# A minibinder for a Campylobacterota plasmid stabilization protein

The starting design is an 89-residue minibinder that rests its second and third helices against a plasmid stabilization protein from Campylobacterota.

Target sequence: MRIEKNPSFNDRLFSILKYIAINNPANAKNFKKELDKKITALLNMPFKYRQSIYHDDINVRDLVFKGYTITYIIDNDIIVIIDIFKWENR

Starting design: MSEEEVSRELREVLRRIREELEAEIERLRAGRSEGPGRILRRAREAFAEAVASASRRSGISEAEIREKNLQEYSNILQKFIRGVRELKQ

Predicted starting complex, target first:
């Protein structure tokens, strides 16, 4: 089993890290380090986090981390990290 | 079956998957959804079967075929998964 990070996830994570780093570069480094650990741990427990409420598919999961939602899909022997976003005020 | 023929076949399969997923987005927008979970499962099964079939006919490993097509496949999945979420927010 392996992890594939979609380019959209990578781009959005980079923007989030830049935002955090404005006030405190160490917080951005820790955010990335902790998030990477949680993502890597999915290889052992792919169904650990809740099912996405929008997609009506048990394989589409949402990992919530520090107010952000990381959507991933378990697809055979691959975990695809789809997106990272923060809920708007709606 | 050659590596080039495998690549051409997988591109065609991915095109059909993209179109099927886009059609479900349009059905969702029109209130005529067939079920985004079911459509997504069908798409994933089609990709897995295409990889397996091409592997059997070419002798190229499934892992190699999957790896060469994974980024485009992941982009197709991402657009669908995001699109469903945005329509339901």
């Amino acid at each position: 089993m392996r992890i594939e990070k979609n380019p959209s996830f990578n781009d959005r994570l980079f923007s989030i890290l830049k935002y955090i780093a404005i006030n405190n570069p160490a917080n951005a480094k820790n955010f990335k380090k902790e998030l990477d650990k949680k993502i890597t741990a999915l290889l052992n427990m792919p169904f650990k986090y809740r099912q996405s409420i929008y997609h009506d598919d048990i394989n589409v999961r949402d990992l919530v981390f520090k107010g952000y939602t990381i959507t991933y899909i378990i697809d055979n022997d691959i975990i695809v990290i789809i997106d990272i976003f923060k809920w708007e005020n709606r | 079956m050659s590596e080039e023929e495998v690549s051409r076949e997988l591109r065609e399969v991915l095109r059909r998957i993209r179109e099927e997923l886009e059609a479900e987005i349009e059905r969702l927008r029109a209130g005529r959804s067939e079920g985004p979970g079911r459509i997504l499962r069908r798409a994933r099964e089609a990709f897995a079967e295409a990889v397996a079939s091409a592997s059997r006919r070419s002798g190229i490993s499934e892992a190699e075929i999957r790896e060469k097509n994974l980024q485009e496949y992941s982009n197709i999945l991402q657009k669908f998964i995001r699109g469903v979420r945005e329509l339901k927010q």

The binder's helix 3 makes most of the contacts, running from target strand residues R2, E4 and I78 to the target's aromatic Y54, F85 and W87. On helix 2, binder R44 forms salt bridges with target D57 and D75, and binder G37 shares a backbone hydrogen bond with target H55. All structures and binding outcomes here are computed predictions, not measurements.

## Step 1: R to L at position 44, I to M at position 81

On a quick pass, these mutations seem to hurt predicted binding badly. The variant cannot be placed reliably, so its contacts are unknown. Leucine cannot form R44's salt bridges, and methionine may fit target H55, I73 and I82 less well than isoleucine. The start remains the running best.

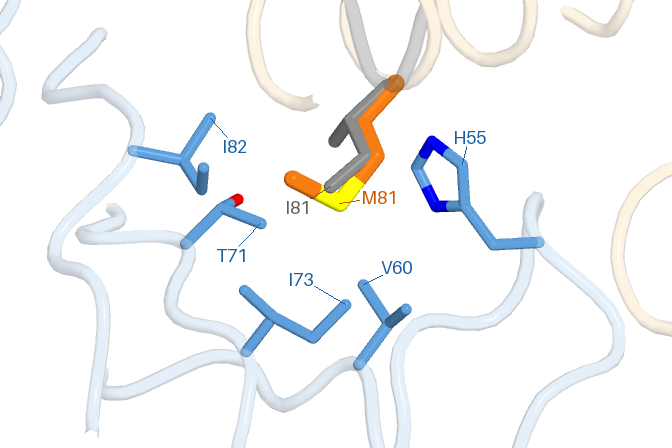
I to M at position 81, laid onto the earlier pose, with the old side chain gray, the new one orange and target residues including H55, I73 and I82 blue. Here and below, any dashes link polar atoms that lie close in one sampled model; the text follows the consensus of the predictions, so the two can differ.

## Step 2: P to S at position 36, V to L at position 84

The sequence containing these mutations is predicted to bind far more loosely and is dropped. Position 36 on helix 2 only grazes the target either way, and position 84 on helix 3 still meets target H55. However, binder I81 loses its backbone hydrogen bond to that histidine and binder R44 its salt bridge to target D75, suggesting a shifted fit.

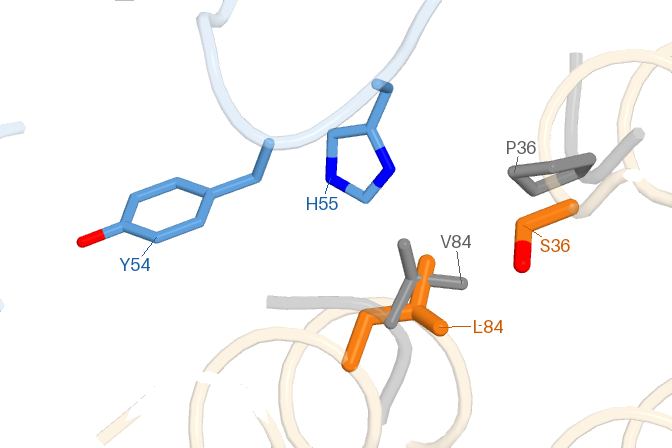
V to L at position 84 and P to S at position 36, with target Y54 and H55.

## Step 3: L to V at position 40, L to K at position 70

This pair greatly weakens predicted affinity and is not kept. The shorter V40 on helix 2 gives up target I73, while K70 on helix 3 keeps target E4 but loses I78. Salt bridges also rearrange, so reduced hydrophobic packing is only one possible cause.

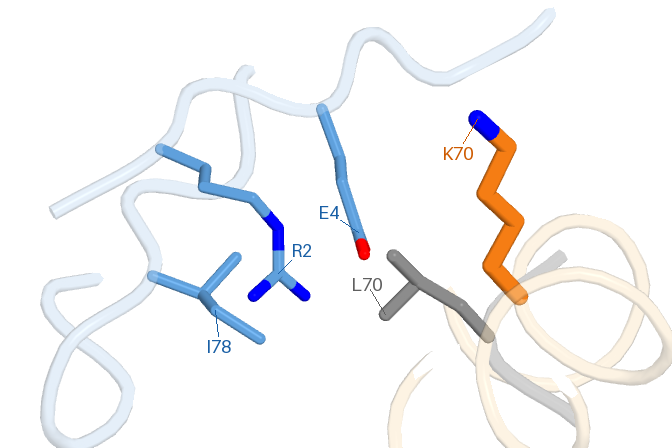
L to K at position 70, with target R2, E4 and I78.

## Step 4: L to Y at position 40, R to L at position 85

Together these seem to hurt modelled binding severely, and the start stands. No dependable arrangement of the complex emerges. Tyrosine may crowd the space by target I73, and leucine cannot reproduce R85's salt bridge from helix 3 to target D83.

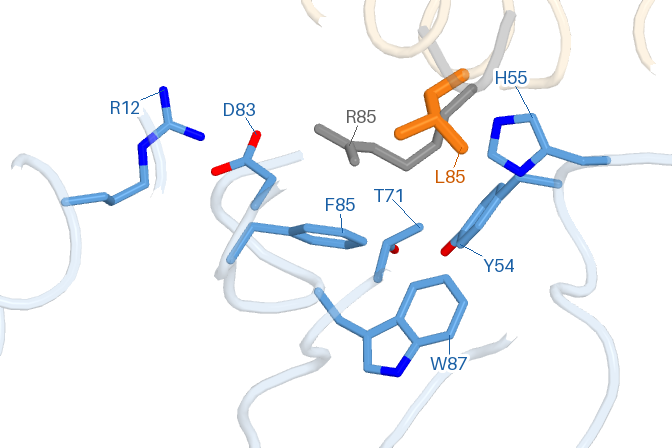
R to L at position 85, with target Y54, D83, F85 and W87.

## Step 5: R to D at position 82

With this mutation, the sequence is predicted to bind much more loosely, so arginine stays. Binder R82 on helix 3 sits near the like-charged target R12, and aspartate turns that into a salt bridge. It also presses a negative charge against target D83, which plausibly costs more than the new bridge gains.

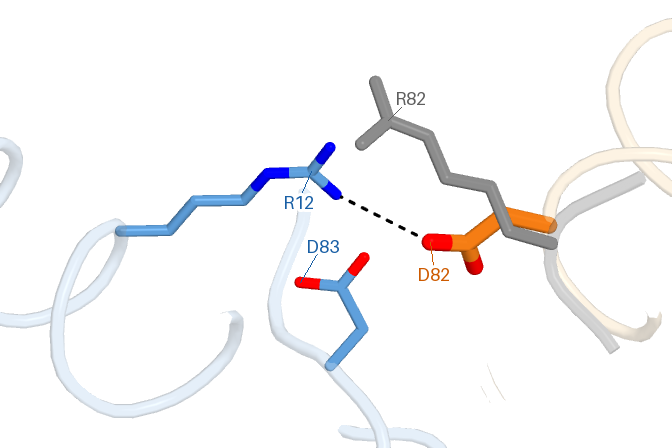
R to D at position 82, with target R12 and D83.

## Step 6: R to E at position 16, L to F at position 70

This pair improves predicted affinity and becomes the running best. Position 16 on helix 1 has no lasting target contact either way. F70 keeps target E4 and trades I78 for K5 and V80, so its broad ring may cover the strands better. Binder R66 gains salt bridges to target E4 and D75, while binder E67 loses its bridge to target R2. This step alone cannot divide the credit.

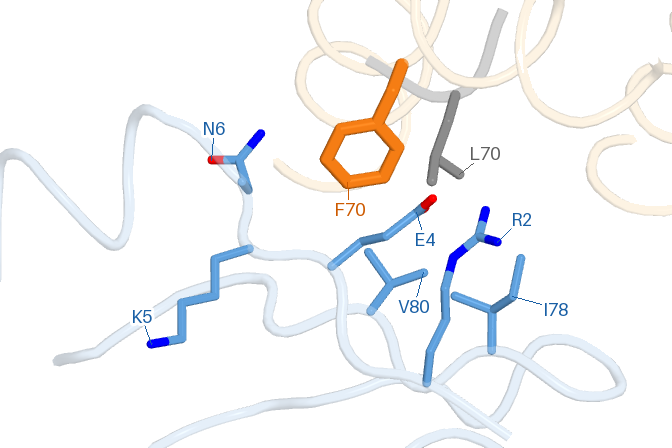
L to F at position 70, with target E4, K5, I78 and V80.

## Step 7: P to Y at position 36, L to M at position 40

These mutations appear to damage predicted binding heavily and are discarded. Unlike proline, Y36 leans firmly on target H55 and hydrogen-bonds to the backbone of target Y54. M40, like the leucine in the running best, makes only glancing contact. The contacts do not explain the loss.

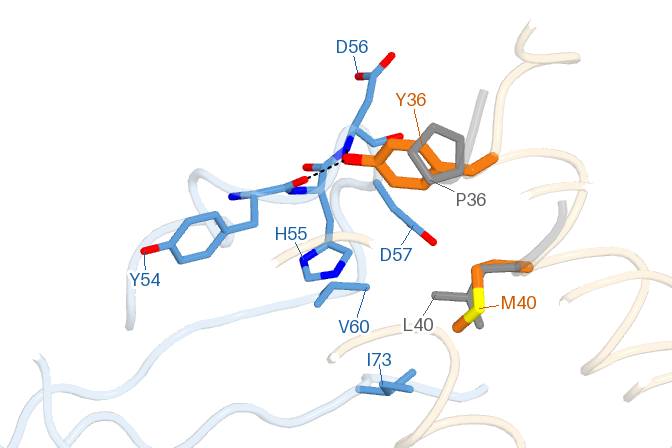
P to Y at position 36 and L to M at position 40, with target Y54, H55, D57 and I73.

## Step 8: L to F at position 40, R to M at position 85

The sequence containing this pair is predicted to bind more loosely and is set aside. F40 gains packing against target V60 and I73. M85 keeps target Y54 and F85 but loses W87 and the D83 salt bridge, which may outweigh that gain.

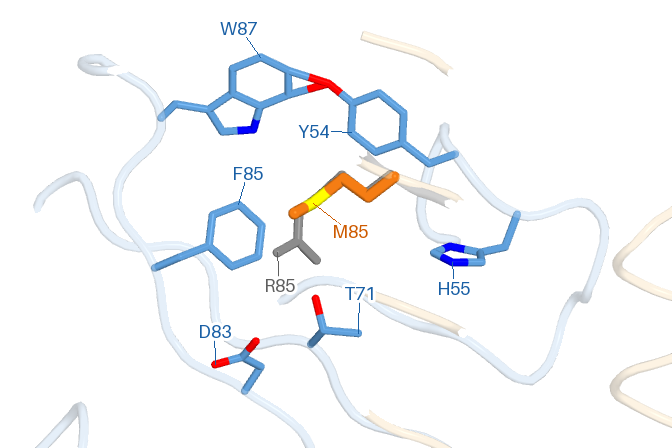
R to M at position 85, with target Y54, D83, F85 and W87.

## Step 9: R to P at position 85

Proline here sharply weakens predicted affinity, so R85 stays. Of arginine's target partners only Y54 remains, and binder K88 stops resting against that ring. Proline has neither reach nor charge, and it probably also distorts the end of helix 3.

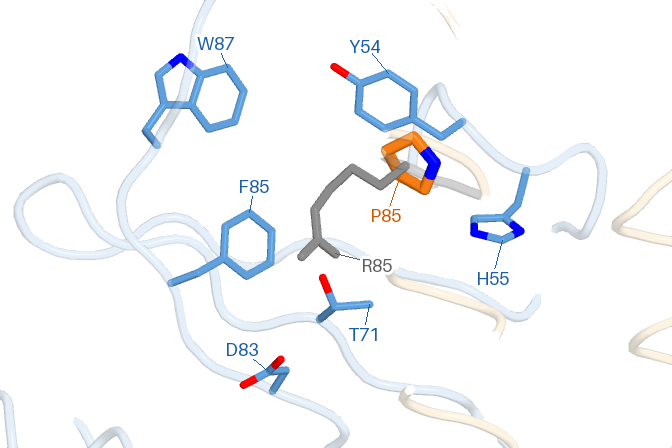
R to P at position 85, with target Y54, D83, F85 and W87.

## Step 10: F to A at position 70

Alanine seems to hurt modelled binding, and F70 is retained. The ring lies across target E4, K5 and V80, whereas a methyl group just brushes E4. Both designs carry binder E16, so this comparison supports a contribution from phenylalanine itself, probably through packing.

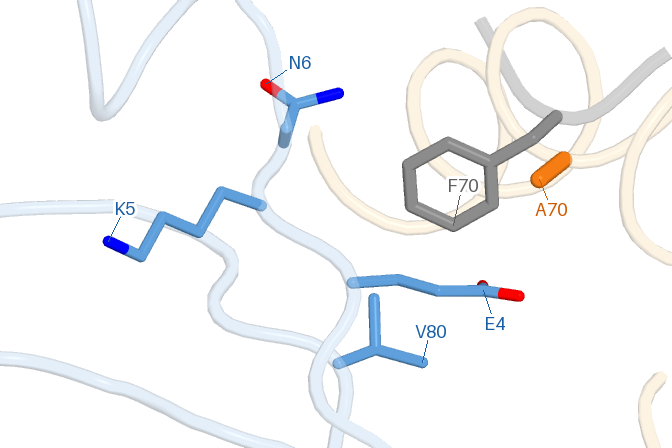
F to A at position 70, with target E4, K5, N6 and V80.

## Step 11: I to L at position 81, R to H at position 85

This sequence is expected to bind more loosely than the running best and is dropped. L81 keeps all of isoleucine's partners. H85 still meets target Y54, F85 and W87 but has no salt bridge to target D83. Aromatic packing alone may be insufficient, although leucine's different shape could also matter.

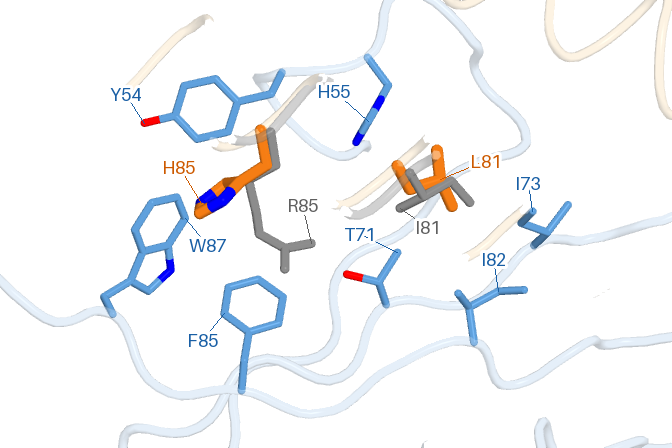
I to L at position 81 and R to H at position 85, with target Y54, H55, I73, I82, F85 and W87.

## Step 12: R to N at position 66, K to T at position 88

This pair greatly reduces computed affinity and is not kept. N66 lacks arginine's salt bridges to target E4 and D75, and T88 loses lysine's packing on target Y54 and its hydrogen bond to that backbone. The shorter, neutral side chains probably loosen helix 3 at both ends of its contact.

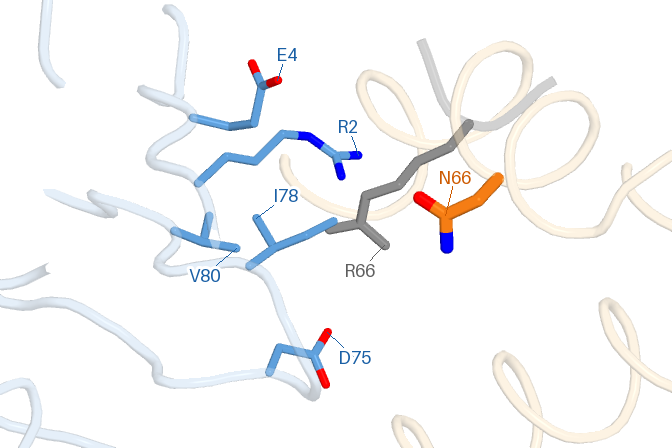
R to N at position 66, with target R2, E4, D75 and I78.

## Step 13: R to E at position 82, R to V at position 85

These mutations seem to hurt predicted binding badly, so both arginines stay. In the running best each forms a salt bridge with target D83, and neither replacement can. V85 also loses target F85, and hydrogen bonds from binder S74 and N75 to target N6 disappear. Leaving the aspartate unpaired is a likely contributor.

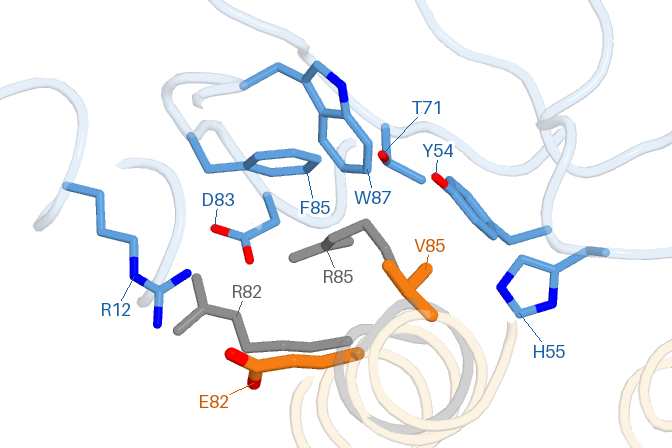
R to V at position 85 and R to E at position 82, with target R12, Y54, D83, F85 and W87.

## Step 14: Q to N at position 71, Q to L at position 78

The sequence containing these helix 3 mutations is predicted to bind more tightly and becomes the running best. N71 sits against target P7 as glutamine does. L78 keeps target I82 and exchanges N6 for D83. Leucine favors helices and may suit the nonpolar target I82, but neither mutation is tested alone.

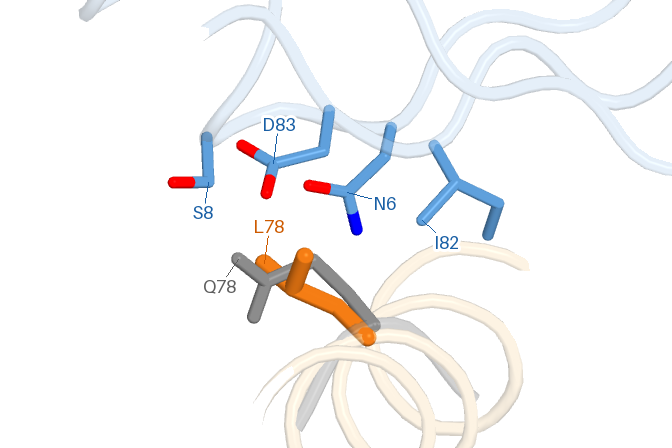
Q to L at position 78, with target N6, S8, I82 and D83.

## Step 15: L to R at position 40, R to F at position 82

This pair severely weakens predicted affinity and is discarded. The variant's placement is too uncertain to read contacts from. Phenylalanine cannot keep R82's salt bridge to target D83, and a long, charged R40 may fit poorly near target V60, despite the nearby target D57.

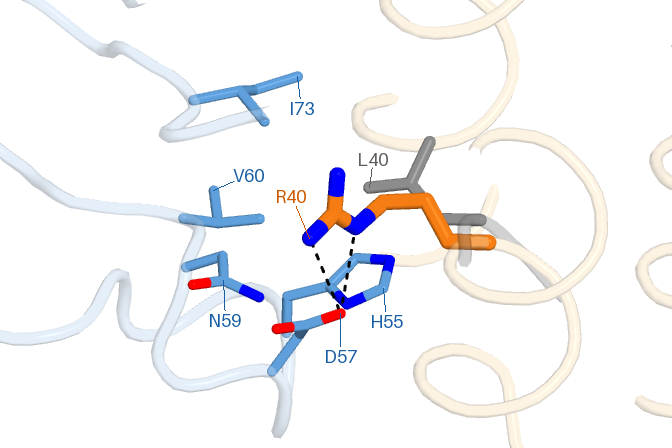
L to R at position 40, with target D57, V60 and I73.

## Step 16: L to V at position 40, N to H at position 75

Modelled binding seems to suffer greatly from these mutations, and neither is kept. V40 scarcely reaches the target, much like leucine here. H75 on helix 3 loses asparagine's hydrogen bond to target N6, and binder R41 loses a salt bridge to target D57. Either loss could contribute.

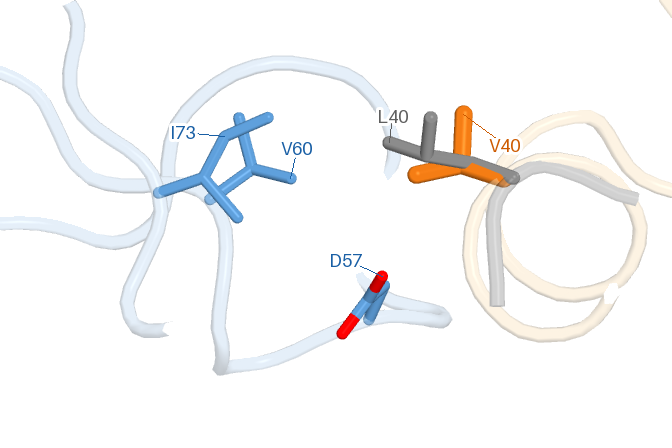
L to V at position 40, with target D57, V60 and I73.

## Step 17: P to V at position 36

With valine here, the sequence is predicted to bind more tightly and becomes the running best. Where proline makes no lasting contact, V36 rests against target H55, and binder G37 regains its backbone hydrogen bond to that histidine. Binder R85 adds a hydrogen bond to target T71, though binder R41 loses its bridge to target D57. A compact nonpolar side chain may seat helix 2 better against this target loop.

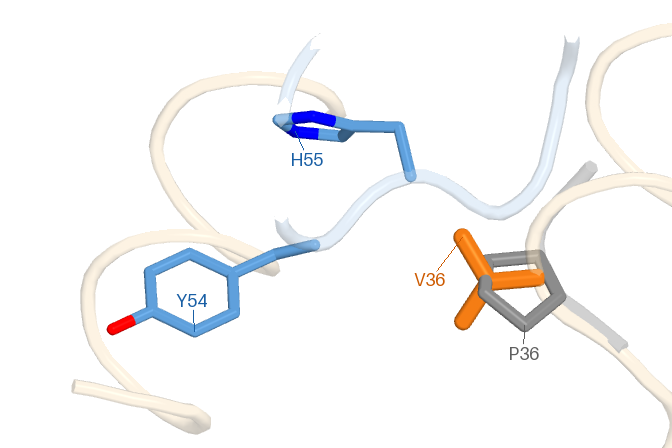
P to V at position 36, with target Y54 and H55.

## Step 18: R to N at position 41, R to W at position 85

This pair sharply lowers predicted affinity and is dropped. N41 on helix 2 loses arginine's hydrogen bond to the backbone of target D56. W85 meets target Y54 and W87 but gives up target F85, the T71 hydrogen bond and the D83 salt bridge. Aromatic bulk apparently cannot offset these combined losses.

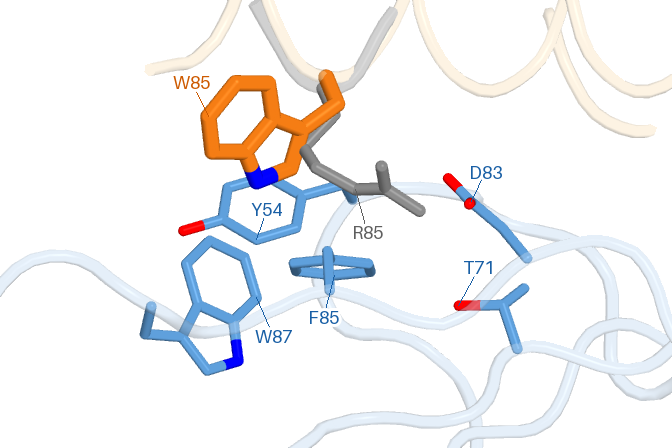
R to W at position 85, with target Y54, T71, D83, F85 and W87.

## The resulting design

The overall best comes from step 17 and carries E16, V36, F70, N71 and L78. It is predicted to bind far better than the start, with a confidently modelled interface.

Final sequence: MSEEEVSRELREVLREIREELEAEIERLRAGRSEGVGRILRRAREAFAEAVASASRRSGISEAEIREKNFNEYSNILLKFIRGVRELKQ

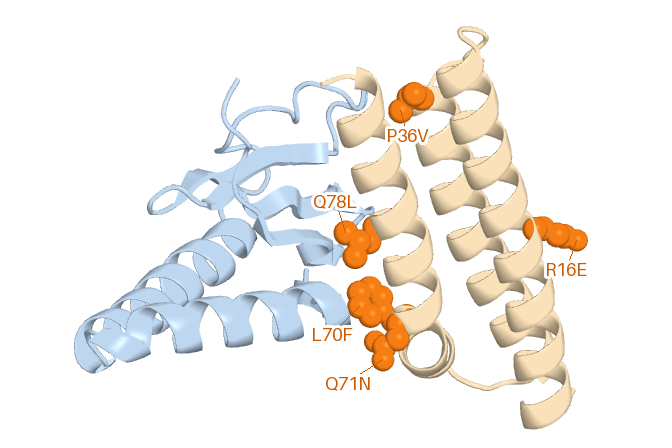
The whole final complex, with the target pale blue, the binder pale orange and side chains that differ from the start as orange spheres.

## What this target wants from a binder

The predictions favor long, positive side chains facing the target's acidic residues. The best-supported case is binder R85, which combines a salt bridge to target D83 with packing against target Y54, F85 and W87. Every variant replacing it does worse, though only proline is tested alone. Binder R82 also pairs with target D83, binder R66 with target E4 and D75, and binder R44 with target D57 and D75.

Around these charges, the predictions favor nonpolar packing: an aromatic ring at binder position 70 over the target strands, a compact valine at 36 against target H55 and, less certainly, leucine at 78 beside target I82. The best design also holds target H55 through the backbones of binder G37 and I81, and target N6 through the small polar binder residues S74 and N75.

The predictions argue against an acid at binder position 82, proline at 85, alanine at 70 and, more broadly, neutral replacements for the interface arginines. Leucine is the safest choice at 40, although its alternatives always come with a second mutation. An added contact is not enough to justify a mutation, since several variants gain one while predicted binding falls.